Scientist: The target is a penicillin-binding protein activator from Acinetobacter, possibly just one domain of it: MINNKKVNYRQTVLGLGLMSMIFTTHADVLVILPETGPLARASSSIKLGISTAYQATGAKTVLKFVNTDQKSMNAILKQHVNKQTQMIIGPLARQDVEEVIKLAPKVPVLALNEVAIQHPHVLQFSLSKKR

The starting minibinder is: PTFEESAREAVSRYLAATKGSGLTAAERTMDARRILKRTAEEHGVAGTLYALKVIVKILFEVLETLEEEEEEAAAANN

Here is the predicted structure of the unmutated complex.
Amino acid sequence: MINNKKVNYRQTVLGLGLMSMIFTTHADVLVILPETGPLARASSSIKLGISTAYQATGAKTVLKFVNTDQKSMNAILKQHVNKQTQMIIGPLARQDVEEVIKLAPKVPVLALNEVAIQHPHVLQFSLSKKR
Amino acid sequence: PTFEESAREAVSRYLAATKGSGLTAAERTMDARRILKRTAEEHGVAGTLYALKVIVKILFEVLETLEEEEEEAAAANN
């Protein structure tokens, strides 16, 4: 009856395994877009496109949408980026892209606008190529 | 070939070439993103919502592939 009485190596191993699975089984993608203002319409189209692409892949990742209108990029990254966050999509406004780059994010970022400053983790992809 | 076909092939080739290379999942995701942007530029679709949808779809597939590789590596070690 007393198989775990000496040293609980089995409990310790299970604990480590569970923590590892927790860290790796919740892959999050954070989408940061405005909901109001002059970019709201473009943002709505982008959100629909991302949701459609996500559904089409059958991905197991967790997709989180965060409104950029209410907080600085610093506040958004501090509140929403964690060890499960595998990628960030956005932001859309050029000023916000500059702010994210200056924050030197450790996760890959697909920024949805192009600015003059660069960071190796931030790939800039403009949706407005010409007028 | 279409943009999507070219993009998927280029990314698949990159992932196959880098499997077991010691590159991290984050590094491989960053490189896949660069390949996708370059391919969109080469096909003249950069800046379109179409290209963004294809890029996002392929990046989700990349993340899934990298998770499967981690699971395979974990199983092979134990």

Every structure and outcome here is a computed prediction, and none has been confirmed by experiment.

Does the swap L52Q hurt or help binding to the target?

Colleague: It's predicted to hurt. Leucine in the binder's third helix becomes a polar glutamine. Neither version has a reliably placed complex, so contacts can't explain the drop, though losing a hydrophobic side chain may matter. The starting design remains the current lead.

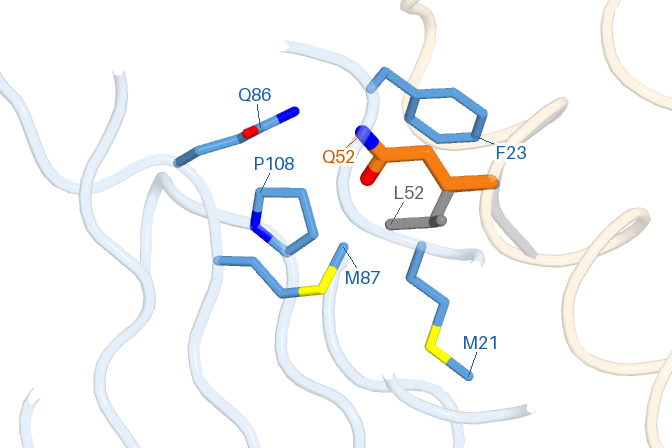
L52Q with the old binder laid onto the new pose, near target Met87 and Pro108, showing the old side chain in gray, the new one in orange and target residues in blue. These views use one predicted model apiece and draw its polar contacts as dashes; some don't hold up in repeat predictions, and the text doesn't count them.

Scientist: Would V56I hurt how this binder sticks to the target?

Colleague: No, likely no real effect. Isoleucine adds one carbon at this third-helix position and keeps valine's branched, hydrophobic character. The binder's placement is uncertain both before and after, and the valine stays.

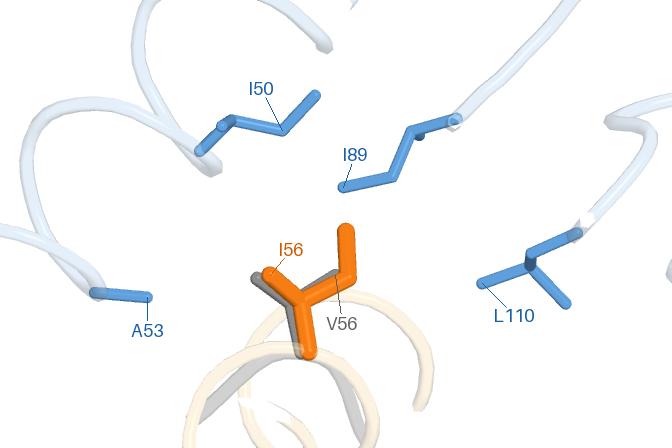
V56I with target Ile50, Ala53, Ile89 and Leu110.

Scientist: After T65I, how well does it bind?

Colleague: Probably better than before, so this becomes the current lead. The binder now settles into a defined position on the target, yet its Ile65, in the third helix, makes no consistent contact there. The benefit may be indirect: isoleucine generally suits a helix better than threonine, and could steady the part that does bind.

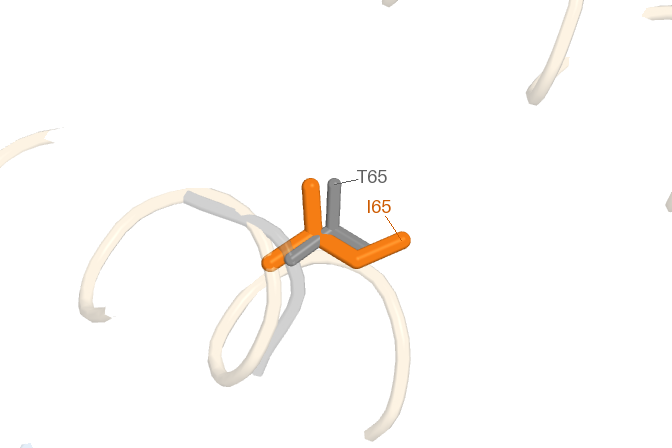
T65I, with no target residue close enough to be drawn.

Scientist: Would you keep the K57L variant or drop it?

Colleague: Drop it; predicted binding suffers. In the current lead, Lys57 of the third helix rests against Ala53 and Thr57 on a target helix. With leucine, the complex is no longer placed reliably. Lysine offers a long, flexible carbon chain with a charged tip that can stay in water, and a shorter, branched side chain may be a poor substitute.

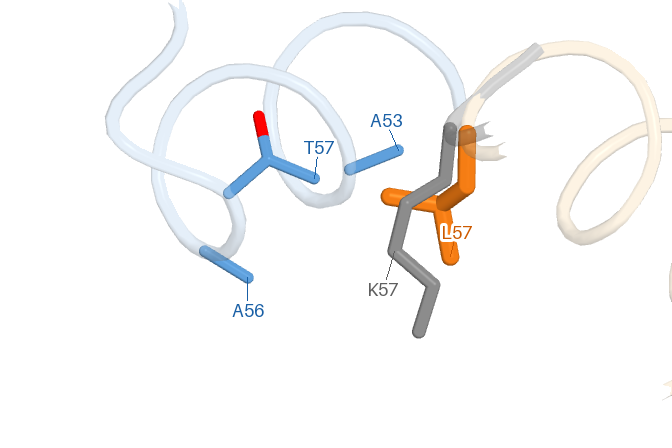
K57L with target Ala53, Ala56 and Thr57.

Scientist: How would you classify V45K for affinity: enhancing, neutral or detrimental?

Colleague: Detrimental, by prediction. The binder's Val45 sits in a loop and has no lasting contact with the target, yet lysine there leaves the docking uncertain. No lost contact accounts for that. A long, positive side chain may simply be unwelcome in this loop.

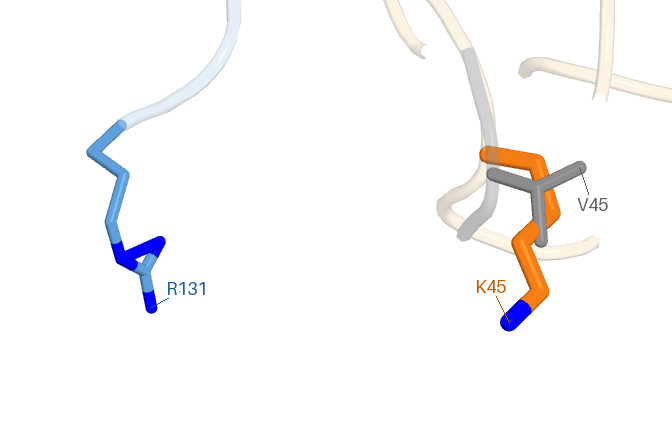
V45K with target Arg131.

Scientist: Would you expect F60W to destabilise the complex?

Colleague: Yes, the complex is likely destabilised, and by a lot. The binder's Phe60, in the third helix, nestles among target Val29, Ile50, Ala53, Tyr54, Thr57, Thr61 and Leu63, a largely hydrophobic pocket. With tryptophan, the model loses any clear binding position. The side chain is still aromatic, so I'd infer that its larger double ring doesn't fit.

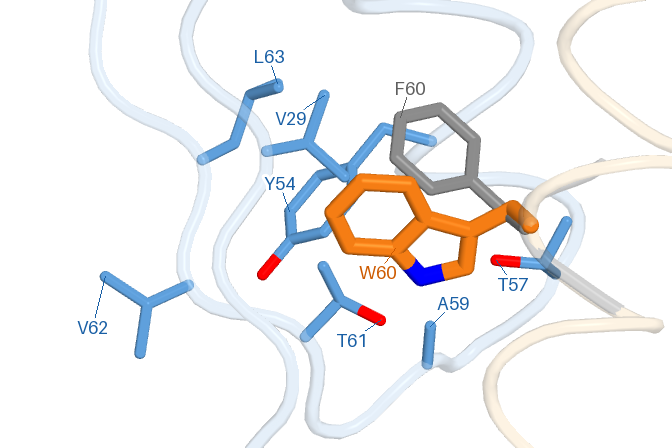
F60W laid onto the earlier design's pose, with target Val29, Tyr54, Thr57, Thr61 and Leu63.

Scientist: Does F60R at that same position hurt or help?

Colleague: It's predicted to hurt badly, again leaving no dependable placement. Arginine replaces the ring with a flexible, charged side chain that would be costly to bury beside target Val29, Ile50 and Leu63. Together with tryptophan, this suggests the pocket selects for both shape and hydrophobicity. Phenylalanine stays.

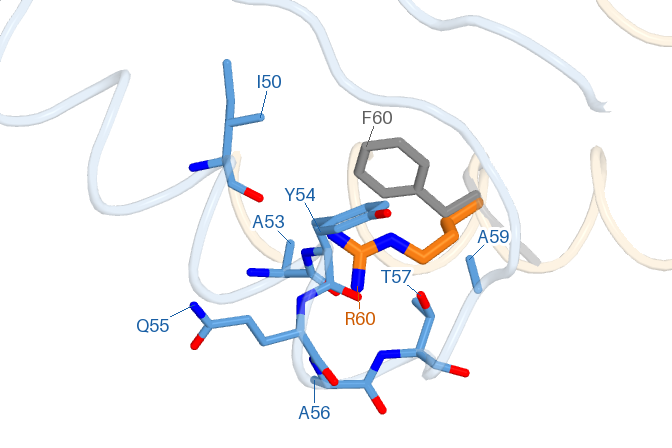
F60R laid onto the earlier design's pose, with target Ile50, Ala53, Tyr54 and Thr57.

Scientist: Would K57E hurt how the binder sticks?

Colleague: Yes, it's predicted to hurt. Glutamate shortens the side chain that lay against target Ala53 and Thr57 and reverses its charge, and the docking becomes unclear. Since neither leucine nor glutamate stands in for lysine, its reach or its positive charge may matter, although it has no salt bridge to the target. The current lead is unchanged.

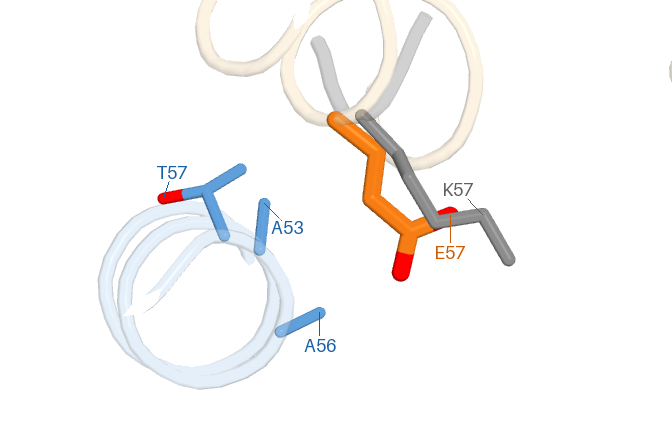
K57E with target Ala53, Ala56 and Thr57.

Scientist: How well does it bind after K37I?

Colleague: Probably less well than before. Lys37, in the binder's second helix, forms a salt bridge with target Glu114, hydrogen bonds to the backbone of target Gln124 and leans on target Leu123. The isoleucine variant has no settled position. Its side chain could offer hydrophobic contact but neither polar interaction, which plausibly explains the loss.

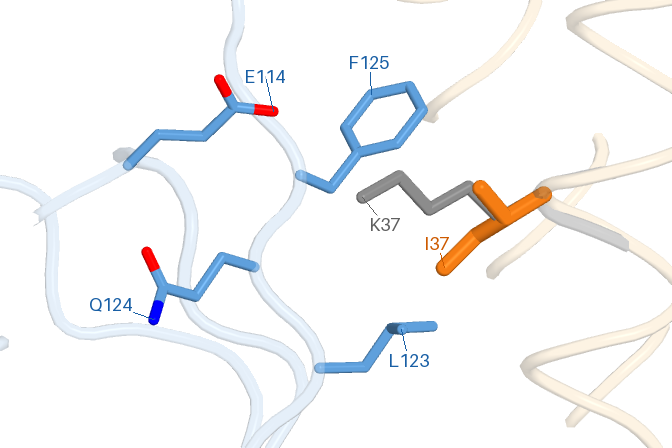
K37I laid onto the earlier design's pose, with target Glu114, Leu123, Gln124 and Phe125.

Scientist: Keep G47S or drop it?

Colleague: Either way; predicted binding doesn't really shift. The binder's Gly47, in a loop, makes a backbone-to-backbone hydrogen bond with target Ser128. Serine instead hydrogen bonds to the backbone of target Ser126 and touches target Leu127. That looks like an even trade, and the current lead retains glycine.

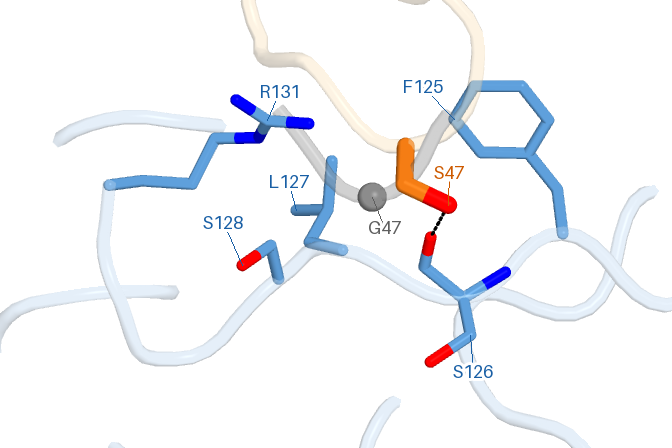
G47S with target Ser126, Leu127 and Ser128.

Scientist: Is L59M enhancing, neutral or detrimental?

Colleague: Detrimental to predicted affinity. Leu59, in the binder's third helix, lies against Met87 on a target strand, and with methionine the model can't place the binder with confidence. Both side chains are hydrophobic, so the contacts give no clear reason. Leucine's compact branch may fit better than a more flexible chain.

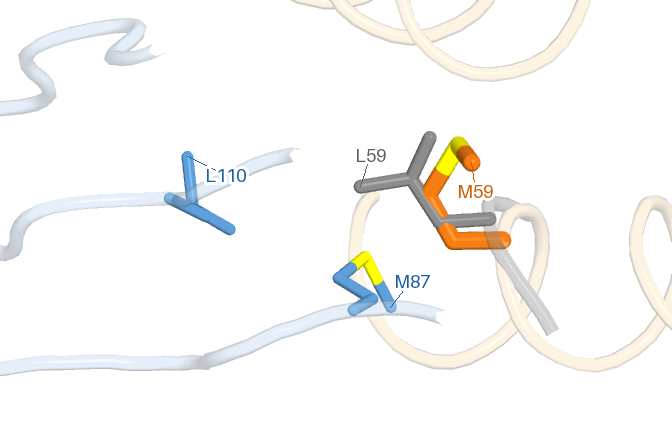
L59M with target Met87 and Leu110.

Scientist: Would you expect V45A to destabilise the complex?

Colleague: No, its stability likely stays the same. Neither valine nor alanine at this binder loop position holds a contact with the target. So the earlier drop with lysine probably reflects added length or charge, since valine itself seems dispensable. With nothing gained, the swap isn't carried forward.

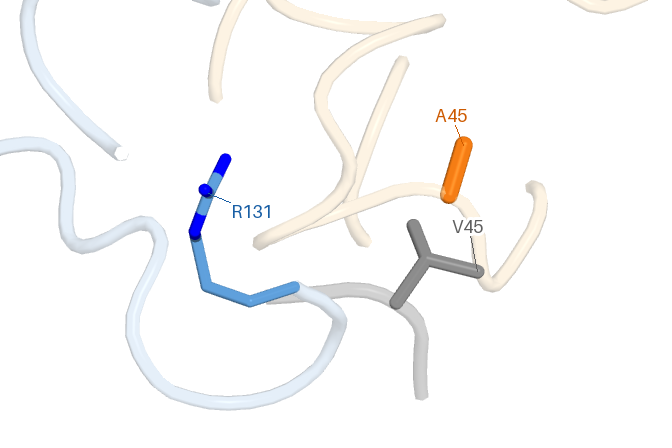
V45A with target Arg131.

Scientist: Does L52R hurt or help?

Colleague: It's predicted to hurt severely. In the current lead, the binder's Leu52 tucks against target Ile46, Leu112, Phe125 and Leu127, all hydrophobic. With arginine, no reliable arrangement remains. Burying a charge in that patch is probably the problem, and a need for a nonpolar side chain would also fit the glutamine result in the first step.

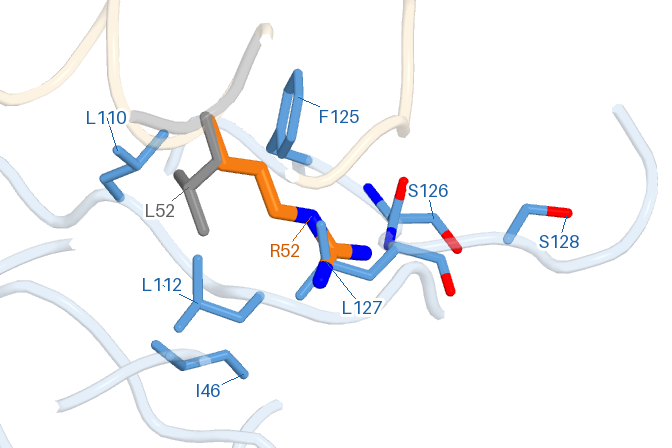
L52R laid onto the earlier design's pose, with target Ile46, Leu112, Phe125 and Leu127.

Scientist: Would G47M hurt how it sticks?

Colleague: Yes, the prediction is weaker binding. Glycine lets the binder's loop come close enough to pair with the backbone of target Ser128, whereas methionine leaves the whole placement in doubt. Since serine is tolerated, I'd infer room for a small side chain here but not a long one. Glycine stays.

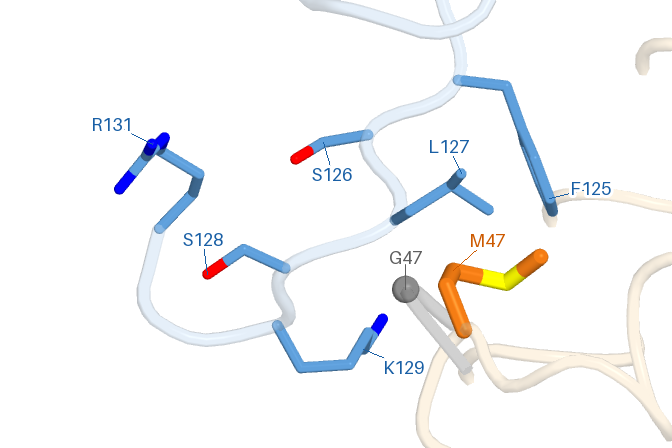
G47M with target Ser126, Leu127, Ser128 and Arg131.

Scientist: And after K53E, how well does it bind?

Colleague: Probably far better than before, which makes this the current lead, with Ile65 carried along. The binder's Lys53, in the third helix, touches target Thr52, while glutamate lies against target Gly49 instead. No salt bridge to the target appears, so the contacts don't explain a gain this large. The shorter side chain may sit more easily against the target helix, or its negative charge may steady the binder's own helix by pairing with Lys57, a turn away.

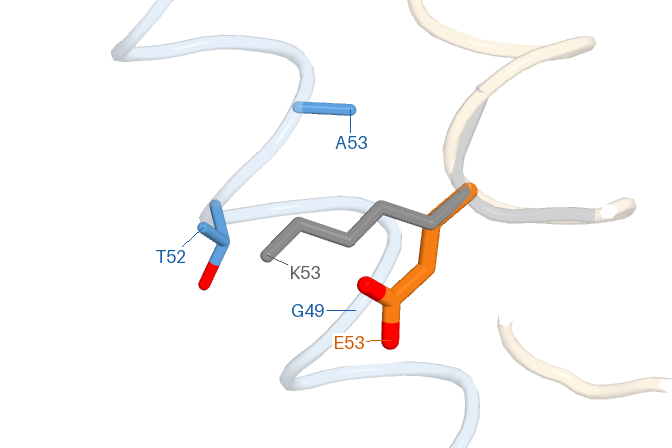
K53E with target Gly49, Thr52 and Ala53.

Scientist: Would you keep R33M or drop it?

Colleague: Keep it; predicted binding improves greatly, and it joins Glu53 and Ile65 in the current lead. Arg33, in the binder's second helix, touches target Pro108 and Leu123 and hydrogen bonds to the backbones of target Val109 and His121. Methionine gives up those bonds, still touches Pro108 and Leu123, and adds packing against target Met87, Val109 and Leu110. Elsewhere, the binder's Leu63 gains contact with target Met87.

Scientist: Why would giving up hydrogen bonds pay?

Colleague: The surrounding target side chains are mostly hydrophobic. Arginine's bonds may not repay the cost of pulling its charge out of water, while methionine can mould itself to that surface without the penalty.

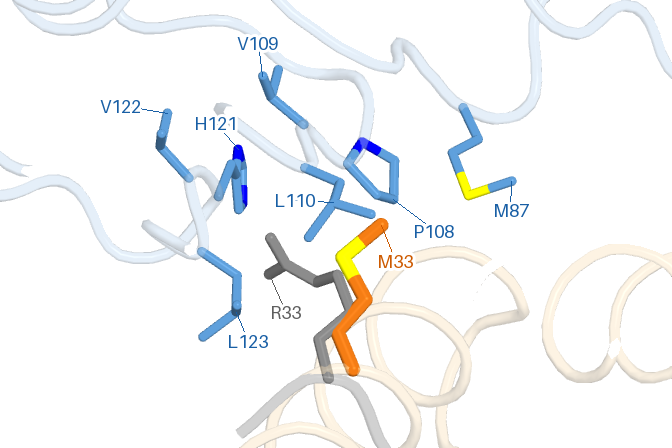
R33M with target Met87, Pro108, Val109, Leu110, His121 and Leu123.

Scientist: How would you classify E68H?

Colleague: Neutral, as predicted. Position 68 is farther along the binder's third helix, and neither glutamate nor histidine keeps a contact with the target. Its chemistry seems to matter little to the interface, and glutamate stays.

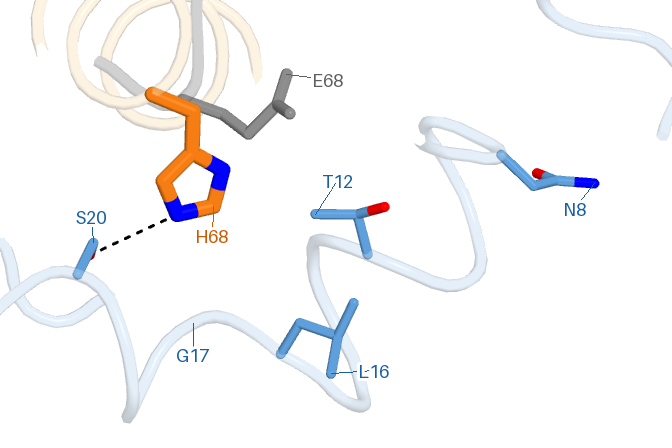
E68H with target Asn8, Thr12, Leu16, Gly17 and Ser20.

Scientist: Which design comes out best overall?

Colleague: The one carrying T65I, K53E and R33M. It has a confidently modelled interface and is predicted to bind far better than the start. Its sequence is: PTFEESAREAVSRYLAATKGSGLTAAERTMDAMRILKRTAEEHGVAGTLYALEVIVKILFEVLEILEEEEEEAAAANN

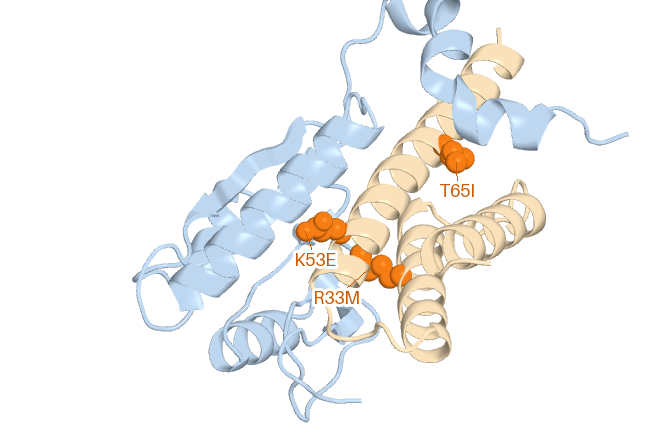
The whole final complex, with the target in pale blue, the binder in pale orange and the side chains that differ from the start as orange spheres.

Scientist: So what does this target want from a binder?

Colleague: The predictions favor a hydrophobic face built from two helices. On the binder's third helix, that means leucine at 52 for the patch around target Ile46 and Phe125, leucine at 59 against target Met87, and phenylalanine at 60 in the pocket by target Val29, Tyr54 and Leu63. On the second helix, they favor methionine at 33 against target Met87, Pro108, Val109, Leu110 and Leu123, with lysine at 37 reaching target Glu114 and the Gln124 backbone. The binder's Met30, Arg34 and Glu64 add modelled contacts, though no swap tests them.

Along the target helix, the binder does best with glutamate at 53 and lysine at 57. Isoleucine at 65 seems to help indirectly, while 56 tolerates valine or isoleucine and 68 glutamate or histidine.

What the predictions disfavor on the binder is a polar or charged side chain at 52, arginine at 33, a larger ring or a charge at 60, methionine at 59, loss of the lysines at 37 and 57, and long side chains at loop positions 45 and 47.